# A nanobody against dolichol monophosphate mannose synthase

The starting design was a 117-residue nanobody modelled against dolichol monophosphate mannose synthase from Enterobacterales, possibly a single domain of that protein.

Target sequence: MKKTQILSFIQEINTPCRTTDISSHFDMSTYQARHYLMCLEKEGKIRRTPLRRGASTLWEVVRETEKH

Starting nanobody: EVQLVESGGGLVQPGGSLTLSCAASGFTVSKSLMAWYRQAPGKKRELVAFIFRSGRIIYMDSVKGRFTISRDNAKNSVYLQMNSLRAEDTAVYYCAAIPYGSSEQSWGQGTLVTVSS

Predicted starting complex, target first:
């Protein structure tokens, strides 16, 4: 339920977002938000934007053209 | 009921400035994702700026340094300050929101900005 809401939010904004953007929007801890984001990543629904060391992790939707 | 009402659109010369306002009701602006989008005739609606609950702001590249999104918690409102306006900025500007804890975007009716000599 929370996981599905988070996916819908990321899909709706269609712009890379930080873990803290998710945690604050859904009023949950960053630990909880990261857990859901990692589950969605394992399912292939979102991905981390590769960033240089020291940069914040960004999460974005895996597009249909990137799926097999 | 979620409502977003834009105002402040109009005709302005190139190089001019304009401030758009968006009054929100039915949810709290300071806790929500707020956005401005625009749509020029014959083009797709495109993101102009987001402001997240945390205060983190994202701008499209073509408006960085010229446009500023802000919010006023006391008035439950969000603004778009547009400076150094160009003809390419001509569009209907829409206020949008995803209220806190939800995942559905709500839209205002839009306000027209025309940049012309």
């Amino acid at each position: 339920m929370k996981k599905t809401q988070i996916l819908s939010f990321i899909q709706e904004i269609n712009t890379p977002c930080r873990t803290t953007d998710i945690s604050s929007h859904f009023d949950m801890s960053t630990y909880q938000a990261r857990h859901y984001l990692m589950c969605l990543e394992k399912e292939g629904k979102i991905r981390r934007t590769p960033l240089r060391r020291g940069a914040s992790t960004l999460w974005e939707v895996v597009r249909e053209t990137e799926k097999h | 009921e979620v409502q977003l009402v834009e105002s402040g659109g109009g005709l302005v010369q190139p190089g001019g400035s304009l401030t758009l306002s968006c009054a929100a009701s039915g949810f709290t602006v300071s806790k929500s994702l707020m956005a401005w989008y625009r749509q020029a005739p014959g083009k797709k609606r495109e993101l102009v700026a987001f402001i997240f609950r945390s205060g983190r702001i994202i701008y499209m590249d073509s408006v960085k340094g010229r446009f500023t999104i802000s919010r006023d918690n006391a008035k439950n409102s969000v603004y778009l300050q547009m400076n150094s306006l160009r003809a390419e900025d001509t569009a209907v500007y829409y206020c949008a929101a995803i209220p806190y804890g939800s995942s559905e975007q709500s839209w205002g009716q839009g306000t027209l900005v025309t940049v012309s000599s």

All structures and outcomes here were computed, and none was confirmed by experiment. Residues are numbered sequentially along each chain, not by an antibody convention.

The nanobody sat on a mostly helical surface. Its CDR1 loop placed Leu33 against target Phe9. In CDR2, Phe50, Phe52 and Ile58 covered target Ile13, Thr15 and Cys17, while Arg56 formed a salt bridge with target Asp21. In CDR3, Ile98 lay against target Phe9, Glu12 and His25, and the loop's backbone hydrogen-bonded to that histidine.

Each variant was made from, and compared with, the best design so far: the incumbent.

## Threonine in place of Ser103

Threonine in place of Ser103 was expected to make binding neither stronger nor weaker. This CDR3 serine touched target Gln5, Ser8 and Phe9. Threonine, larger by a methyl group, exchanged Phe9 for target Phe26, apparently an even trade. The starting design remained the incumbent.

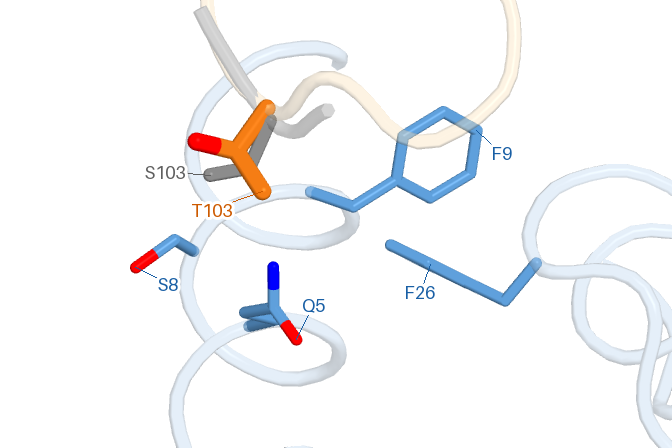
Threonine in place of Ser103 beside target Gln5, Ser8, Phe9 and Phe26, with the old side chain gray, the new one orange and target residues blue. The close-ups each come from a single predicted structure, whose polar contacts are dashed; the description keeps to bonds found in a majority of the models.

## Threonine in place of Ser103, arginine in place of Glu104

Threonine in place of Ser103 with arginine in place of Glu104 read as a probable gain in predicted affinity. Threonine now reached target Phe26 while keeping Phe9. Glu104 had lacked a steady partner, whereas arginine grazed target Glu12, and binder Gln105 gained a hydrogen bond to that glutamate's backbone. Since threonine alone had been neutral, arginine or the combination presumably mattered. Both were carried forward.

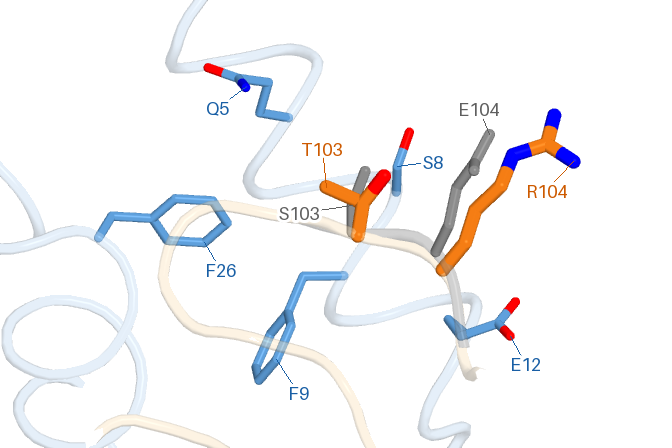
Threonine in place of Ser103 and arginine in place of Glu104, with target Gln5, Ser8, Phe9, Glu12 and Phe26.

## Tyrosine in place of Ser102

The prediction classed tyrosine in place of Ser102 as affinity-neutral. This CDR3 position bonded to target His25 through its backbone before and after, and the ring found no partner. Serine stayed.

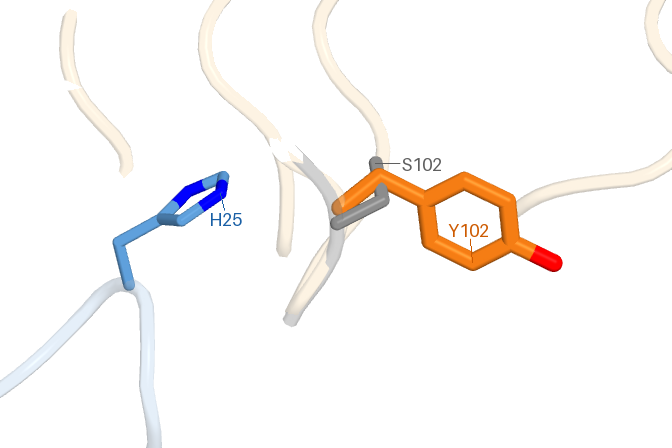
Tyrosine in place of Ser102, with target His25.

## Asparagine in place of Tyr100, arginine in place of Thr103

With asparagine in place of Tyr100 and arginine in place of Thr103, the modelled variant looked like a worse binder than the incumbent. Position 100 in CDR3 traded a faint contact with target His25 for a hydrogen bond to target Asp27, which also gained a salt bridge from binder Arg53. Arg103, however, lost threonine's contacts with target Phe9 and Phe26. Lost packing may have outweighed the polar gains, but neither substitution was isolated. Both were dropped.

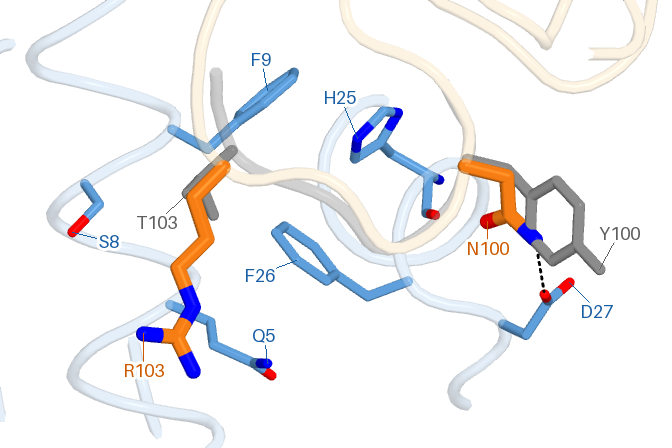
Asparagine in place of Tyr100 and arginine in place of Thr103, with target Gln5, Ser8, Phe9, His25, Phe26 and Asp27.

## Serine in place of Leu33

The computed binding call for serine in place of Leu33 was no change. Leucine had rested against target Phe9, while serine only skimmed Phe9 and His25, and binder Ile98 lost target Glu12. In possible compensation, binder Leu47, Phe52 and Arg56 gained contacts with target Thr15, Phe9 and Pro16, respectively. Leucine was retained.

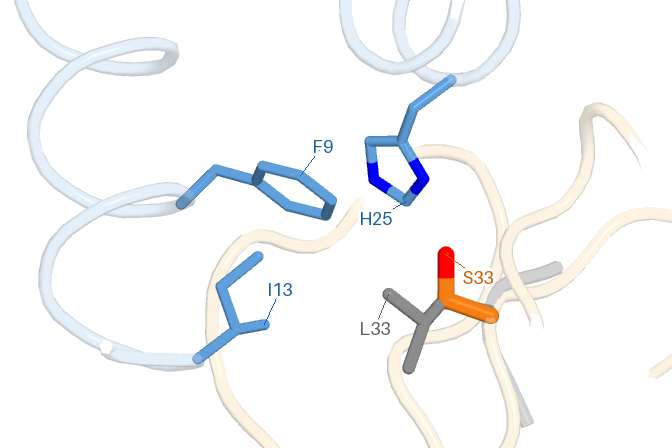
Serine in place of Leu33, with target Phe9, Ile13 and His25.

## Histidine in place of Gly101

There was reason to expect that histidine in place of Gly101 would leave binding strength unchanged. The backbone-to-backbone hydrogen bond from this CDR3 position to target His25 persisted. The ring also met target Phe26 and hydrogen-bonded to Asp27, but added contacts need not bring a net benefit. Glycine stayed.

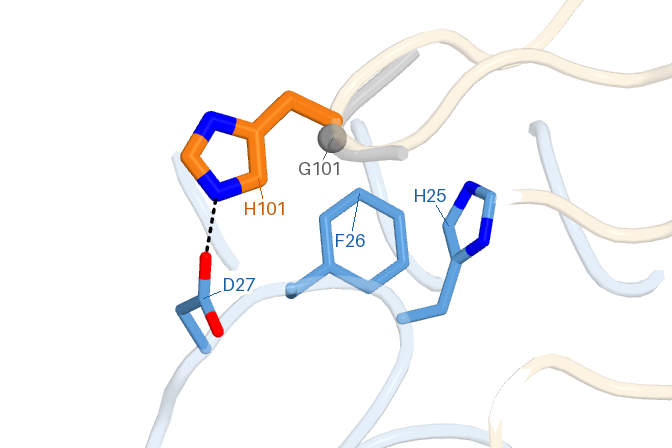
Histidine in place of Gly101, with target His25, Phe26 and Asp27.

## Glycine in place of Arg53

The prediction for glycine in place of Arg53 was a probable gain in affinity. This CDR2 arginine had leaned on target Ser24 and bonded to its backbone, whereas glycine scarcely reached it. New hydrogen bonds joined the backbone of binder Ser54 to Ser24, and binder Arg56 to the backbone of target Pro16. Meanwhile, binder Thr103 lost target Phe9, and Gln105 lost its bond to the backbone of target Glu12. Glycine's small size and flexibility may have let CDR2 settle more favorably. This variant became the incumbent.

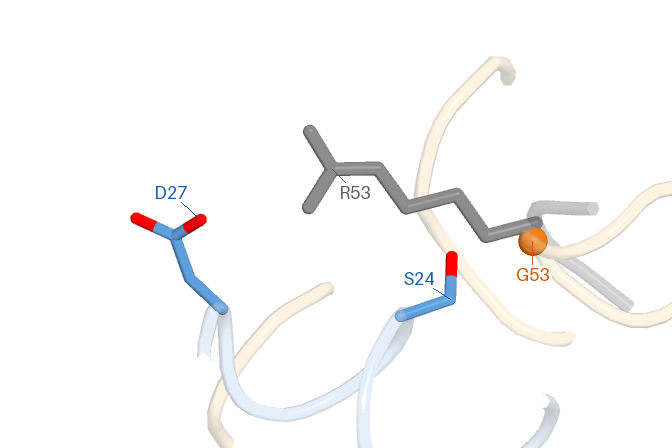
Glycine in place of Arg53, with target Ser24 and Asp27.

## Leucine in place of Gln105

With leucine in place of Gln105, the variant looked like a better binder in the prediction. Both residues, late in CDR3, lay against target Glu12 and bonded to it through their backbone, so the contacts did not explain the gain. Leucine may have suited the nonpolar stem of that glutamate. It was carried forward.

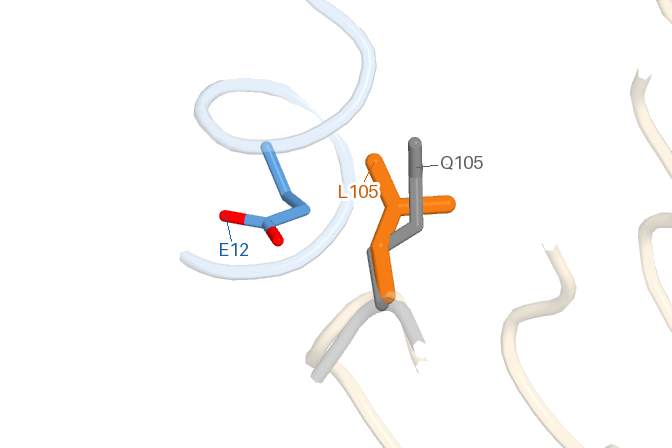
Leucine in place of Gln105, with target Glu12.

## Proline in place of Leu105

The computed call for proline in place of Leu105 was a loss of binding strength. Proline still touched target Glu12, but the backbone hydrogen bond disappeared. Proline has no amide hydrogen to donate, which plausibly explained the result. Leucine stayed.

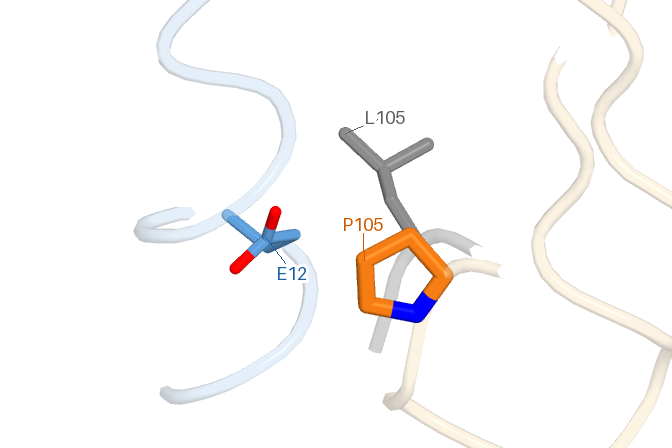
Proline in place of Leu105, with target Glu12.

## Serine in place of Phe50, asparagine in place of Thr103

Serine in place of Phe50 with asparagine in place of Thr103 was expected neither to strengthen nor to weaken binding. Position 50 lost target Ile13 and Thr15, and binder Phe52 also lost Ile13, although binder Leu47 picked up Thr15. Asn103 kept target Ser8 and exchanged Gln5 and Phe26 for Phe9. The contacts did not readily explain why this much lost packing was tolerated. Neither substitution was kept.

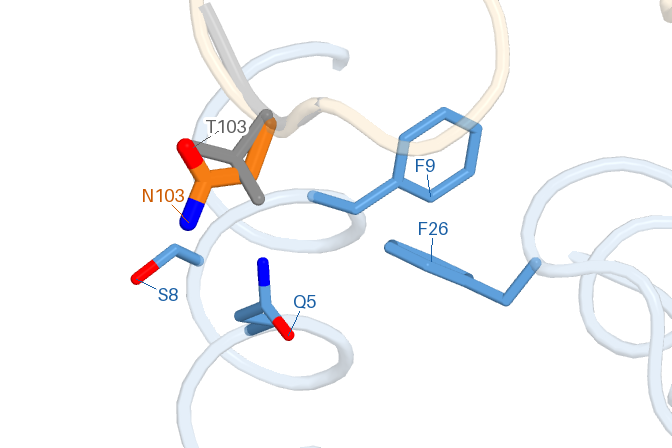
Asparagine in place of Thr103, with target Gln5, Ser8, Phe9 and Phe26.

## Alanine in place of Ser54

Alanine in place of Ser54 was predicted to be affinity-neutral. This CDR2 serine hydrogen-bonded to target Asp21 and, through its backbone, to Ser24, while alanine merely brushed Ser24. Because water competes for such bonds, they may have been worth little overall. The incumbent stood.

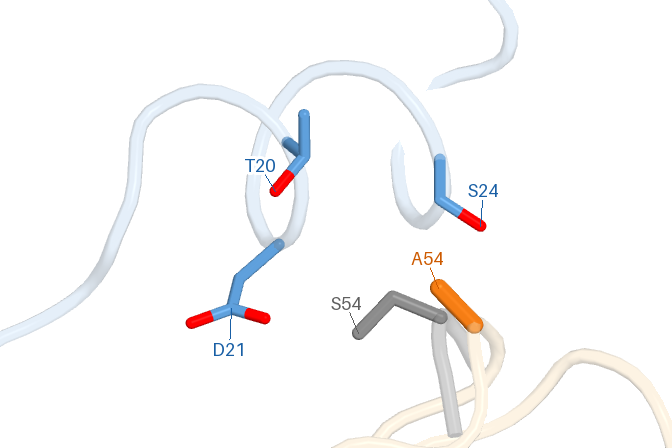
Alanine in place of Ser54, with target Thr20, Asp21 and Ser24.

## Tyrosine in place of Pro99

The modelled variant with tyrosine in place of Pro99 looked like a worse binder than the incumbent. The backbone bond to target His25 survived, and binder Thr103 even regained target Phe9, leaving the loss unexplained by contacts. Proline's rigid ring may have helped shape CDR3, and it was retained.

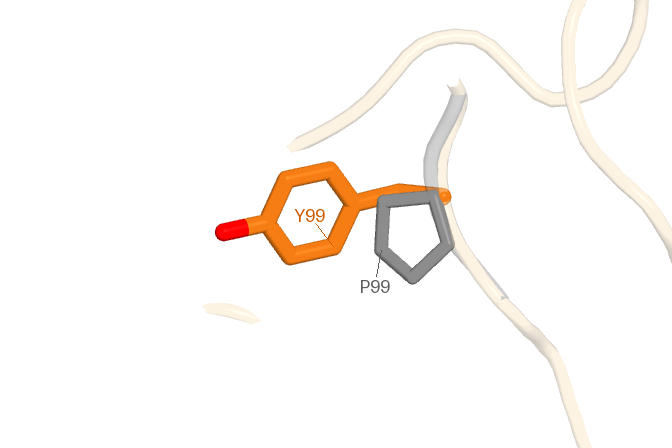
Tyrosine in place of Pro99, with no target residue near enough to be drawn.

## Tyrosine in place of Leu105

For tyrosine in place of Leu105, the computed binding call was no change. Tyrosine preserved the backbone bond and packing with target Glu12 and extended to target Ile13, while binder Thr103 regained target Phe9. The position seemed to accept another large, mostly nonpolar side chain, but leucine stayed.

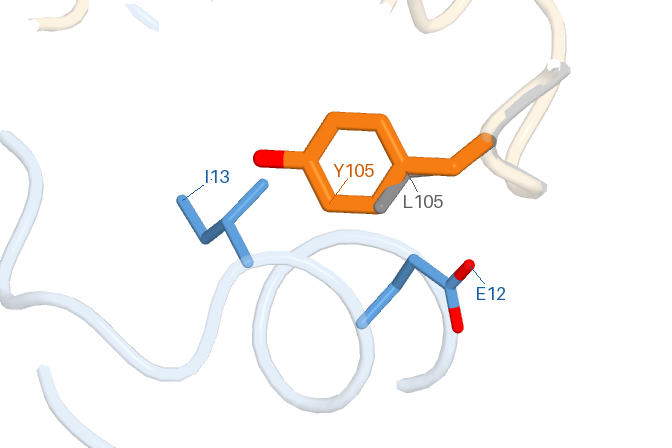
Tyrosine in place of Leu105, with target Glu12 and Ile13.

## Glutamine in place of Ser102

There was reason to expect similar binding with glutamine in place of Ser102. Like tyrosine at this position, glutamine kept the backbone bond to target His25 and added nothing through its side chain. It was not adopted.

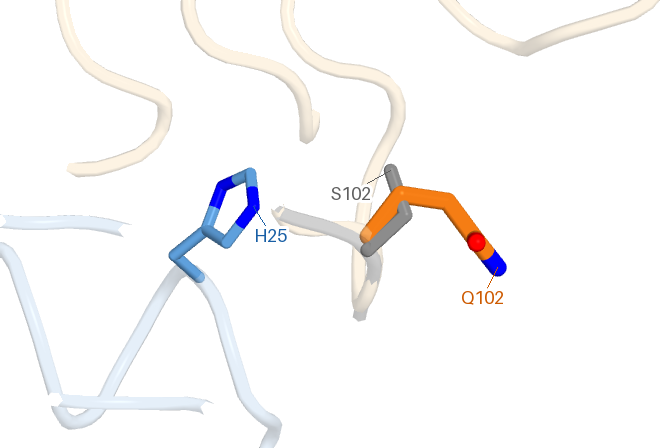
Glutamine in place of Ser102, with target His25.

## Glutamate in place of Arg104

Glutamate in place of Arg104 probably made no real difference to predicted affinity. By now arginine formed a salt bridge with target Glu12, and restoring the original glutamate left only a glancing contact. The bridge therefore seemed dispensable in this incumbent, a caution against crediting the earlier paired gain to charge attraction alone. Arginine remained.

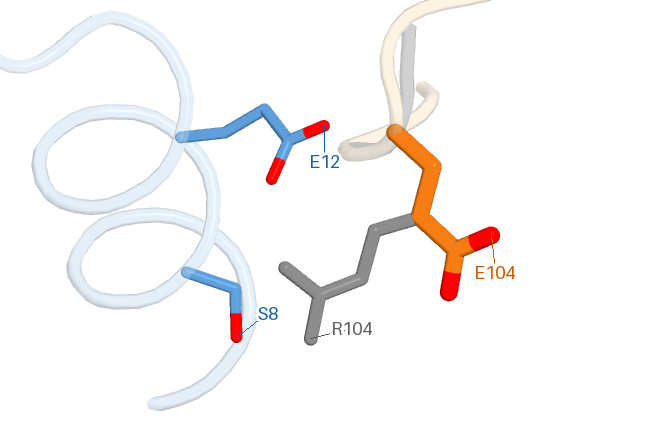
Glutamate in place of Arg104, with target Ser8 and Glu12.

## Leucine in place of Thr103

The prediction classed leucine in place of Thr103 as affinity-reducing. Leucine kept target Gln5 and Phe26 but lost Ser8. Further away, binder Phe52 lost target Phe9, and binder Ser54 lost its backbone bond to target Ser24. The bulkier side chain may have shifted the nanobody's seating. Threonine stayed.

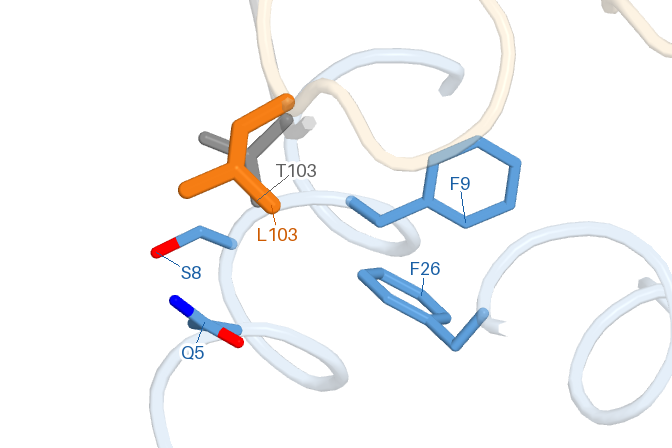
Leucine in place of Thr103, with target Gln5, Ser8, Phe9 and Phe26.

## Lysine in place of Arg104

With lysine in place of Arg104, the modelled binder looked neither better nor worse than the incumbent. Lysine preserved both the positive charge and the salt bridge to target Glu12. This conservative substitution was not carried forward.

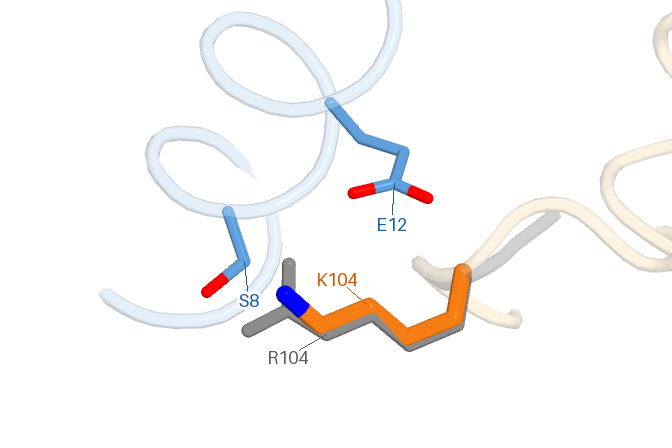
Lysine in place of Arg104, with target Ser8 and Glu12.

## Threonine in place of Gly101

The computed call for threonine in place of Gly101 was unchanged binding. Threonine kept the backbone bond to target His25 and added contact with target Phe26. As with histidine, the side chain seemed to be accommodated without benefit, and glycine remained.

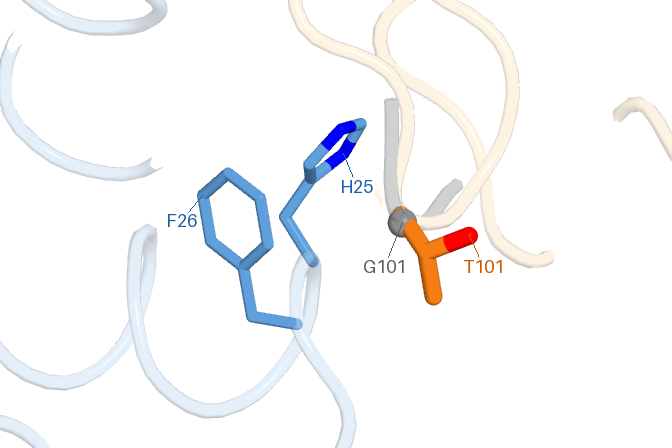
Threonine in place of Gly101, with target His25 and Phe26.

## Alanine in place of Ser102

Alanine in place of Ser102 was expected to make binding neither stronger nor weaker. Removing the hydroxyl left the backbone bond to target His25 intact, again suggesting that this side chain mattered little. The incumbent stood.

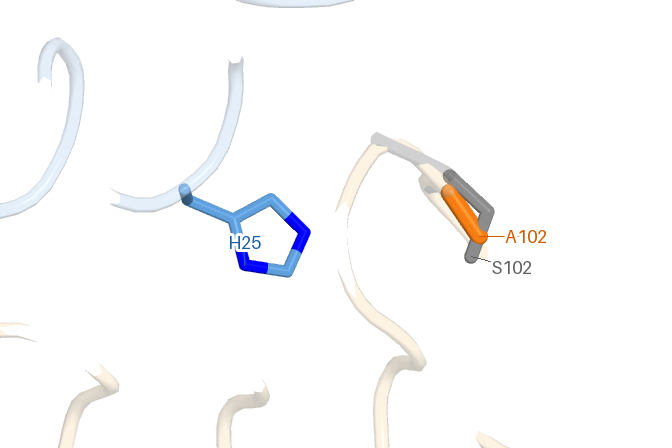
Alanine in place of Ser102, with target His25.

## The resulting design

The best design carried glycine in place of Arg53, threonine in place of Ser103, arginine in place of Glu104 and leucine in place of Gln105. It was predicted to bind far better than the start, and its interface was modelled with confidence.

Final nanobody: EVQLVESGGGLVQPGGSLTLSCAASGFTVSKSLMAWYRQAPGKKRELVAFIFGSGRIIYMDSVKGRFTISRDNAKNSVYLQMNSLRAEDTAVYYCAAIPYGSTRLSWGQGTLVTVSS

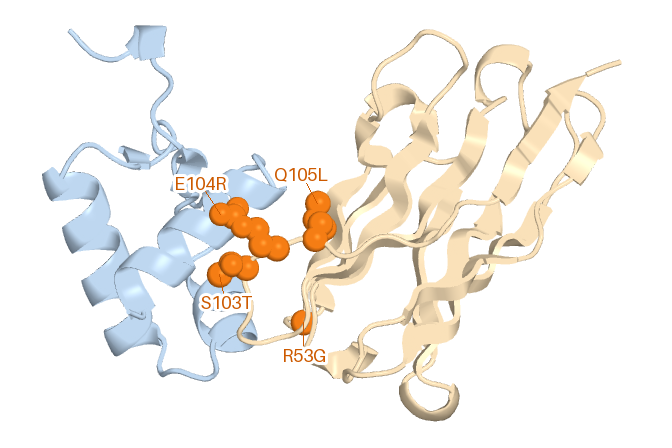
The whole final complex, with the target pale blue, the binder pale orange and the side chains that differ from the start as orange spheres.

## What this target wants from a binder

The favored models combined nonpolar packing with backbone hydrogen bonds. Binder Leu33, Phe50, Phe52 and Ile98 covered the patch around target Phe9 and Ile13, while binder Arg56 paired with target Asp21. Variants lacking Leu33 or Phe50 held level, and Phe52, Arg56 and Ile98 were never substituted, so their importance was inferred from structure alone.

In CDR3, the predictions favored a backbone able to bond to target His25 from positions 99, 101 and 102, and to target Glu12 from position 105. They preferred proline to tyrosine at 99, a compact polar residue such as threonine at 103, and leucine or tyrosine at 105. In CDR2, they preferred glycine to arginine at 53. Binder positions 54, 101, 102 and 104 tolerated every side chain tried.

The predictions argued against proline at 105, tyrosine at 99, leucine at 103, and the pairing of asparagine at 100 with arginine at 103. Variants that reached target Asp27 brought no predicted gain. On this surface, well-seated loops appeared to count for more than additional side-chain hydrogen bonds or salt bridges.